A histidine sits near the end of a short helix on L-2-amino-thiazoline-4-carboxylic acid hydrolase from Bacillota, just before the chain opens into a loop. Its ring offers both a flat face and hydrogen-bonding nitrogens. Here a script tried replacements in a nanobody against this enzyme, each trial building on the best design so far, the parent. All structures and binding effects were computed, not measured, and may be mistaken.

Target: MGNTKDDKHLRDVHIMAERLAILYYRMVKNIIAEVGEERAEELVKKIIWEYGTDCGLNARKHVESLGEEAKLENFHLGNDLPSVGWTLEDDRILYCPFADTWKKLDFEKWGRLYCFVDQAKYEGYNPDLRCFHDKNVLDGDDYCIIRVEEPNENES

Starting nanobody: QVQLVESGGGLVQTGGSLRLSCAASGRISKNMIMGWFRQAPGKEREFVSSIIWSSGSTFYANSVKGRFTISRDNAKNTVYLQMNSLKAEDTAVYYCAAMVLLMGNARIPSAYHYWGQGTQVTVSS

Here is the predicted structure of the unmutated complex.
């Protein structure tokens, strides 16, 4: 992108993503300090699932307000976050600003729990959908792959 | 990497038709959405139409519904925008763009990672 406006959008998204990732980091560290790692993991998973479900329900509401059904192919009509700050090669995610921030903070294990927002989001959007991280850079992979399945998507 | 090249723009009278083409080089993933955007002088880039590569499902801005048709040719890695009943307000630079299906809102330019250089469409009254 050589457009100055597009360069600004990229920087703005990266700044906001970094700020959110640092907030998550500090919240989780304080939860760990108060209740220990085992209980912190349970609480963080619950928090992320509820948050992701809220995001999914909001996306469903927006799609339905446009007169469309909450099918997977219509998810793009929702108001999910812009992806301009992510680097893609085909369907592989080579750079994620959230993951990059958590790697710099040596926080990959706990950052990985945030990624369950995707599972919760797609299930909140449509309870028949299932989301999988086939690969994740916070698990040590070279890139992320996110796959979403509909029941009966292989039936004609 | 995907490179996009638009063609088919030009000068046309009100009520006329044009067909835009967007040739994609490189690999088009089944999870991609191809889109058309337009930008009139002094205005923001706005959504025109999109197509999900794998399913062929199509989407349109309200201002072009019934007049514009998006389609694809898998063999040629090409997306088309058939523009009928053209109006003066359709005058703009038209851009082809691509995004991954699961990576944002296809009606918003910032969700698209690959862009062509644009082709001018001018509708004279």
């Amino acid at each position: 992108m050589g457009n100055t406006k597009d360069d600004k959008h990229l920087r703005d998204v990266h700044i906001m993503a970094e700020r959110l990732a640092i907030l998550y980091y500090r919240m989780v560290k304080n939860i760990i300090a108060e209740v220990g790692e085992e209980r912190a993991e349970e609480l963080v998973k619950k928090i992320i699932w509820e948050y992701g479900t809220d995001c999914g329900l909001n996306a469903r509401k927006h799609v339905e307000s446009l007169g469309e059904e909450a099918k997977l192919e219509n998810f793009h009509l929702g108001n999910d976050l812009p992806s301009v700050g992510w680097t893609l090669e085909d369907d592989r995610i080579l750079y994620c600003p959230f993951a990059d921030t958590w790697k710099k903070l040596d926080f990959e294990k706990w950052g990985r729990l945030y990624c369950f927002v995707d599972q919760a989001k797609y299930e909140g959007y449509n309870p028949d959908l299932r989301c999988f991280h086939d690969k994740n850079v916070l698990d040590g992979d070279d890139y992320c792959i996110i796959r979403v399945e509909e029941p009966n998507e292989n039936e004609s | 990497q995907v490179q996009l090249v638009e063609s088919g723009g030009g000068l046309v009278q009100t009520g006329g038709s044009l067909r835009l083409s967007c040739a994609a080089s490189g690999r088009i993933s089944k999870n991609m959405i191809m889109g058309w955007f337009r930008q009139a002088p002094g205005k923001e880039r706005e959504f025109v139409s999109s197509i999900i590569w794998s399913s062929g499902s199509t989407f349109y801005a309200n201002s072009v519904k019934g007049r514009f048709t998006i389609s694809r040719d898998n063999a040629k890695n090409t997306v088309y925008l058939q523009m009928n009943s053209l109006k003066a307000e359709d005058t703009a630079v038209y851009y082809c763009a691509a995004m991954v299906l699961l990576m944002g809102n296809a009606r918003i330019p910032s969700a698209y990672h690959y862009w062509g250089q644009g082709t001018q469409v001018t509708v004279s009254s």

Numbering is sequential along each chain, with no antibody scheme. Replaced residues are always the binder's. The starting design had no dependable position on the target.

## Trial 1: two CDR3 positions

With Arg107 to Leu and His113 to Arg, the predicted interface was far better than the parent's. The nanobody now settled in place. Arg113 hydrogen-bonded to the backbone of the target's Trp86, while Leu107 brushed its His62, Leu66 and Leu77, a largely greasy patch that plausibly suits leucine better than arginine. Both were kept, though their effects could not be separated.

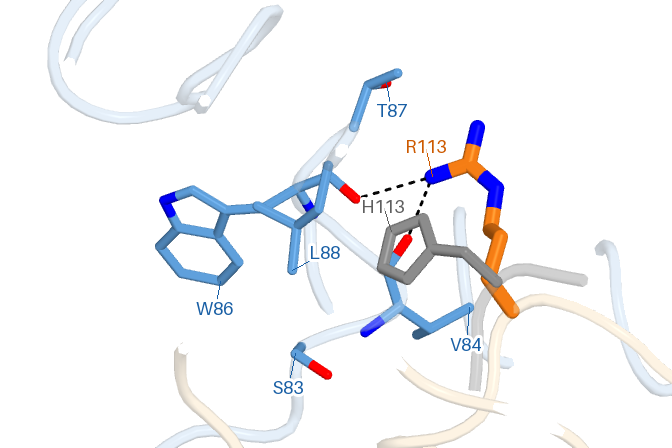
His113 to Arg beside target Ser83 to Leu88, with the old side chain gray, the new one orange and the target's residues blue. These views use one predicted model apiece and draw its polar contacts as dashes; the text counts only contacts that most of the models share.

## Trial 2: neighbors in CDR3

The binder received Asn105 to Leu and Ala106 to Ser, and predicted binding weakened. Leu105 traded hydrogen bonds with the target's Gly78 and Asn79 for a backbone bond to His76 and contact along Asn79 to Pro82. Ser106 added bonds to His76. Losses elsewhere, at the target's Glu73 and Val84, may have outweighed these gains. The parent stayed.

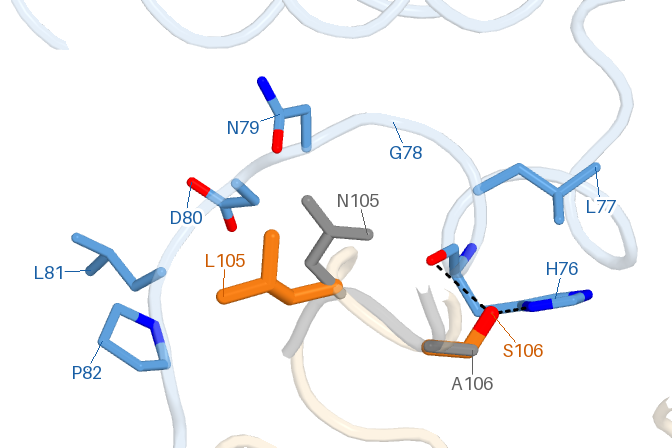
Asn105 to Leu and Ala106 to Ser beside target His76 to Pro82.

## Trial 3: around the histidine

Ile33 to Val in CDR1, with Ala106 to Ser, was predicted to help binding. The shorter Val33 eased away from the target's His76. Ser106 kept alanine's backbone bond and added hydrogen bonds to that histidine's ring and backbone, a good use for a small hydroxyl, though neither change was tested alone. Both were carried forward.

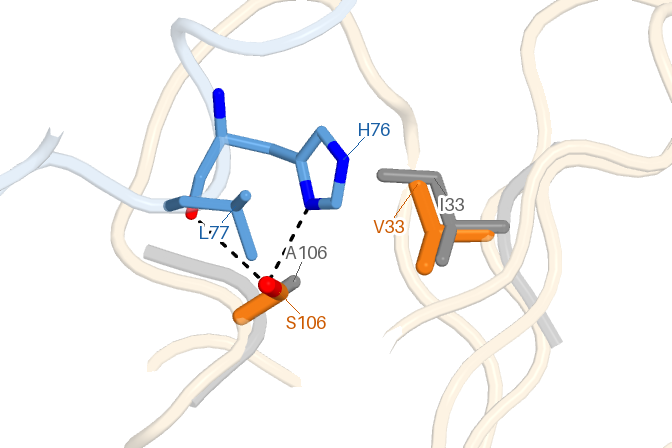
Ala106 to Ser and Ile33 to Val beside target His76 and Leu77.

## Trial 4: CDR1 and CDR3

The variant with Arg27 to Lys, Met103 to Thr, Leu107 to Tyr and Ala111 to Ser engaged the target far less strongly in the model, and no reliable placement emerged. In the parent, which stayed, these positions met the target's Asp90, Trp86, Leu77 and Ser83, respectively. Threonine may be too short to fill methionine's place, but any of the four could be responsible.

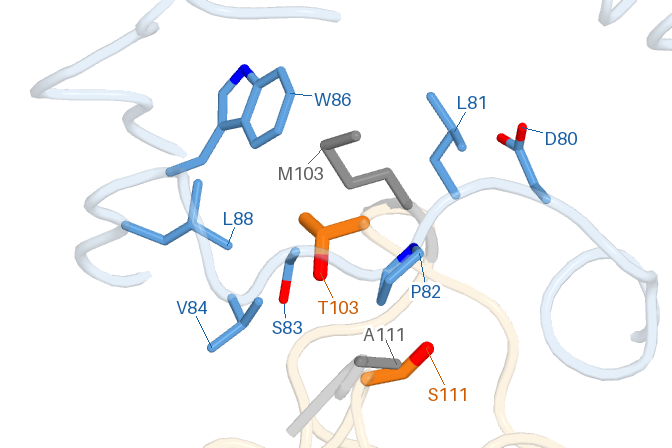
Met103 to Thr and Ala111 to Ser beside target Asp80 to Val84, Trp86 and Leu88.

## Trial 5: two aromatic rings

Carrying Phe59 to Leu and Tyr114 to Asp, the binder was expected to bind far less readily. In CDR2, Phe59 had covered the target's Leu66, Glu68 and Leu77, whereas leucine reached only Leu77. Position 114 had no steady contact either way, so the lost phenyl ring is the likelier cause. Neither was kept.

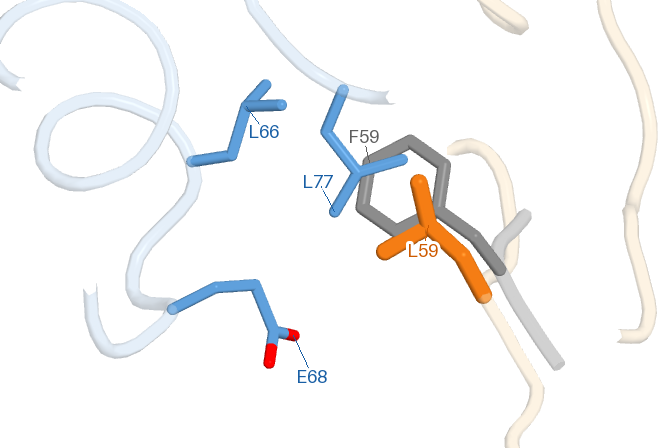
Phe59 to Leu beside target Leu66, Glu68 and Leu77.

## Trial 6: glycine out, glycine in

For Asn31 to Gln, Gly104 to Arg, Leu107 to Gly and Ser110 to Thr, the computed verdict was greatly reduced binding. The complex became too uncertain to interpret. Gly104 had lain close to the target's Asp80, Leu81 and Ser83, where arginine may not fit, and glycine at 107 removed the side chain facing target Leu77. All four were discarded.

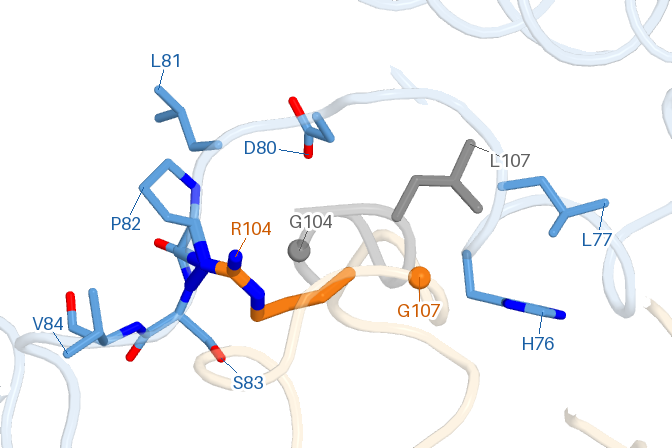
Gly104 to Arg and Leu107 to Gly beside target His76, Leu77 and Asp80 to Val84.

## Trial 7: CDR1 and CDR2

Asn31 to Ala and Ser55 to Pro gave a far poorer predicted interface. Asn31 had hydrogen-bonded to the backbone of the target's Asp90, while alanine found no lasting partner. Pro55 grazed target Glu73 as serine had, but may have constrained CDR2. The binder's Met103 also slipped off target Leu88. The parent remained.

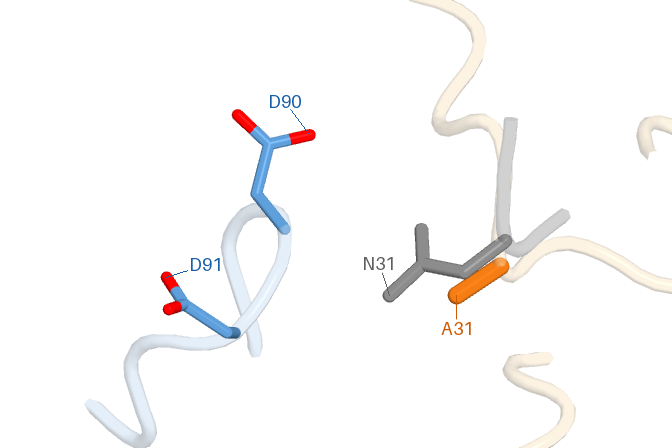
Asn31 to Ala beside target Asp90 and Asp91.

## Trial 8: two serines

After Ser57 to Arg and Ser106 to Phe, modelled binding was severely impaired, with no trustworthy arrangement left. Ser57 had only skimmed the target's Glu73, but Ser106 had nestled against its His76. A phenyl ring may be too bulky for a spot that accepted alanine and serine. Both were dropped.

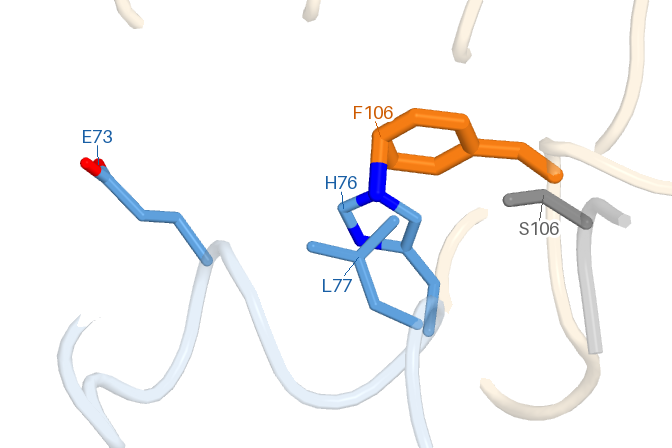
Ser106 to Phe beside target Glu73, His76 and Leu77.

## Trial 9: all three CDRs

Together, Asn31 to Lys, Ile52 to Val, Val100 to Gly and Asn105 to Leu were predicted to aid binding. The nanobody shifted on the target. Lys31 bonded to the backbone of the target's Ile146 instead of Asp90, and Val52 loosened its contact with target Glu73 and His76. Gly100 gave up target Leu88 for a backbone bond to Ser83.

Leu105 lay along the target's Asn79, Asp80 and Pro82, with backbone bonds to His76 and Gly78. It had been part of the weaker pair in trial 2, so its value may depend on its surroundings. All four entered the parent.

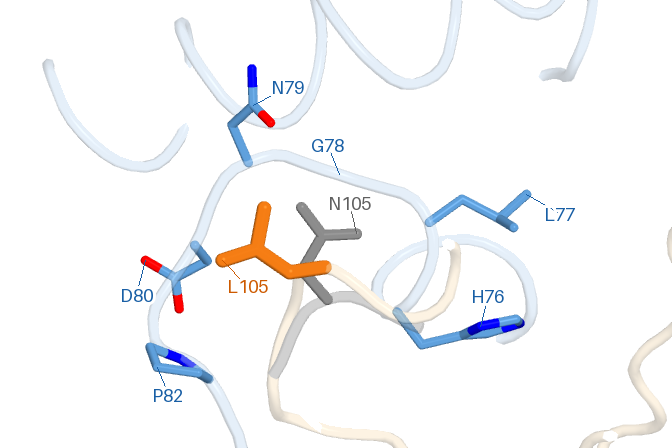
Asn105 to Leu beside target His76 to Asp80 and Pro82.

## Trial 10: positions 105 and 106

The Leu105 to Phe and Ser106 to Glu variant was predicted to engage the target far more weakly, and could not be placed with any certainty. Both original residues had backbone bonds to the target's His76, and larger side chains may have prevented that close approach. The parent was retained.

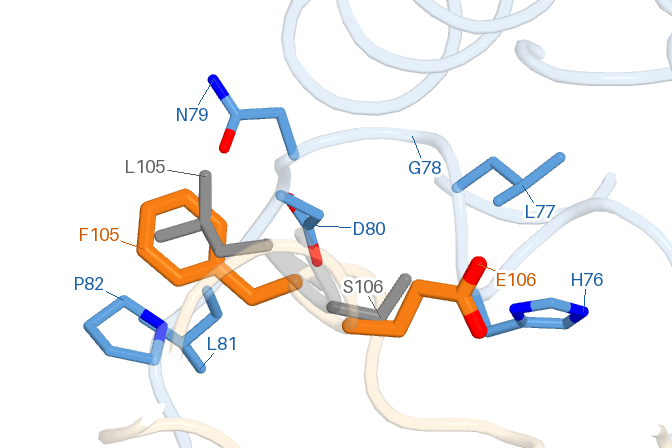
Leu105 to Phe and Ser106 to Glu beside target His76 to Pro82.

## Trial 11: along the target's loop

With Met103 to Leu and Leu105 to Asn, the binder was modelled as binding much less readily. Branched Leu103 reached the target's Leu88 but lost Leu81, Pro82 and Trp86, which flexible methionine had covered. Asn105 bonded to the target's Asp80 backbone but let go of Gly78 and Pro82. Thinner nonpolar coverage probably hurt, and neither was kept.

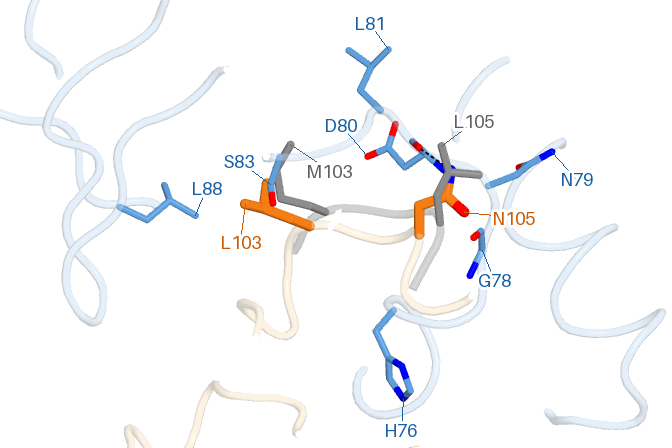
Leu105 to Asn and Met103 to Leu beside target His76, Gly78 to Leu81, Ser83 and Leu88.

## Trial 12: two polar side chains

The predicted verdict on Ser55 to Thr and Leu105 to Asn was reduced binding. Thr55 preserved the hydrogen bond to the target's Glu73. Asn105 held only target Asn79, losing the backbone bonds to His76 and Gly78, which suggests that leucine suited this shifted arrangement better. The parent stood.

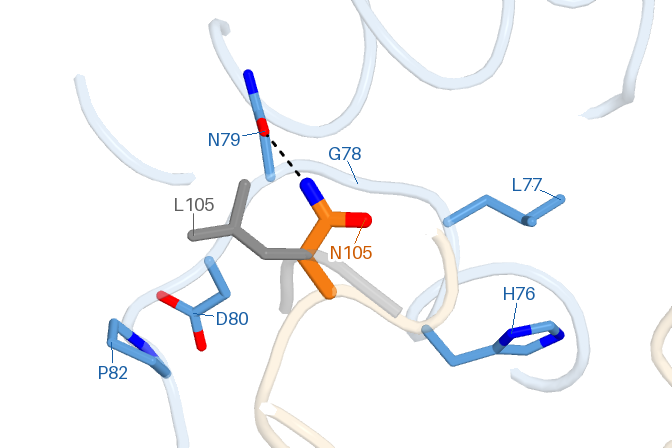
Leu105 to Asn beside target His76 to Asp80 and Pro82.

## Trial 13: CDR2 and the end of CDR3

Ser50 to Asn with Tyr114 to Asp left the predicted interface about equal to the parent's. Position 50 only skirted the target's His76 in either form. Asp114 lost the bond that tyrosine now made to the target's Leu88 backbone, apparently at little cost. Neither was adopted.

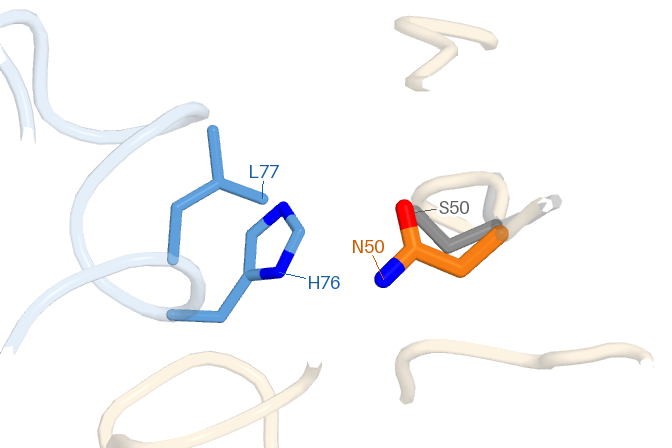
Ser50 to Asn beside target His76 and Leu77.

## Trial 14: charges and an amide

The binder took Arg27 to Lys, Ser55 to Arg, Leu101 to Gln and Leu105 to Glu, and computed binding fell sharply. Arg55 formed salt bridges with the target's Glu73 and Glu153, but Lys27 lost one with Glu89. Gln101 sat more loosely than leucine by target Glu73 and His76. Glu105 retained only target Asn79, perhaps repelled by nearby Asp80. The set was discarded.

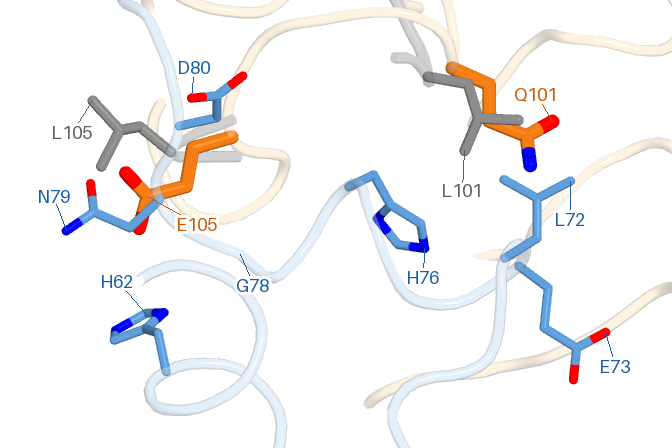
Leu105 to Glu and Leu101 to Gln beside target His62, Leu72, Glu73, His76 and Gly78 to Asp80.

## Trial 15: an isomer and an acid

Ile28 to Leu and Tyr114 to Asp were roughly neutral for predicted binding. Ile28 had only grazed the target's Asp90, and leucine made no steady contact. Asp114 again gave up the bond to target Leu88, suggesting that both positions are peripheral. The parent was unchanged.

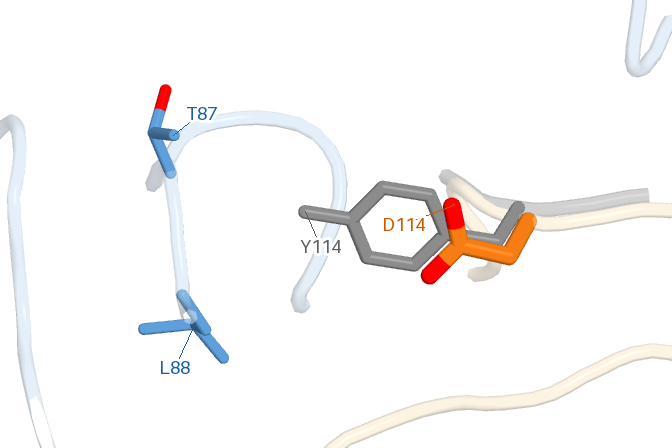
Tyr114 to Asp beside target Thr87 and Leu88.

## Trial 16: an arginine and three nonpolar residues

The variant with Arg27 to Ser, Leu101 to Met, Leu102 to Phe and Ala111 to Gly engaged the target less strongly in the prediction. Ser27 swapped the salt bridge with the target's Glu89 for a hydrogen bond, and Met101 touched the target only lightly. Phe102 gained target Leu72 but no longer rested on Tyr122 and Ile146, while Gly111 lost target Pro82 and Val84. These losses may have added up, and none of the replacements was kept.

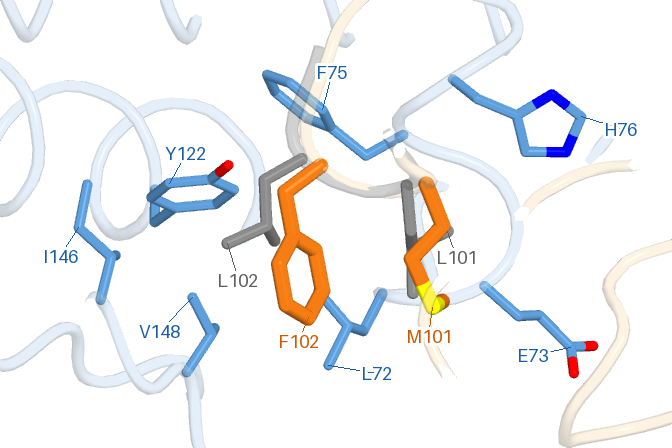
Leu102 to Phe and Leu101 to Met beside target Leu72, Glu73, Phe75, His76, Tyr122, Ile146 and Val148.

## What this target wants

The best design came from trial 9. It had a confidently modelled interface and far better predicted binding than the start.

Final nanobody: QVQLVESGGGLVQTGGSLRLSCAASGRISKKMVMGWFRQAPGKEREFVSSIVWSSGSTFYANSVKGRFTISRDNAKNTVYLQMNSLKAEDTAVYYCAAMGLLMGLSLIPSAYRYWGQGTQVTVSS

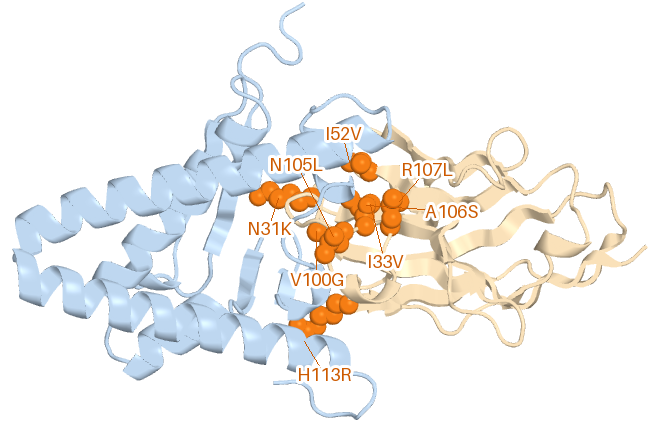
The final complex, with the target pale blue, the binder pale orange and side chains that differ from the start as orange spheres.

The predictions favor a CDR3 that follows the target from His76 to Val84, secured by backbone hydrogen bonds from binder positions 104, 105, 106 and 111. They favor small residues at close quarters: glycine at 100 and 104, alanine at 111, and serine at 106 against the target's His76.

Nonpolar side chains fill out the modelled interface. Leu101 meets the target's His76, Leu102 its Tyr122, Ile146 and Val148, and Met103 and Leu105 its loop around Pro82. Phe59 and Leu107 share its Leu66 and Leu77. At the edges, Arg113 bonds to target Trp86 and Thr87, Arg27 pairs with target Glu89, and Lys31 reaches the target's Ile146 backbone.

The predictions argue against bulk at 104 and 106, a smaller side chain at 59, giving up methionine at 103, and polar or aromatic residues at 105 in the final arrangement. Positions 28, 50 and 114 looked more forgiving. Because every trial combined replacements, each preference remains an inference.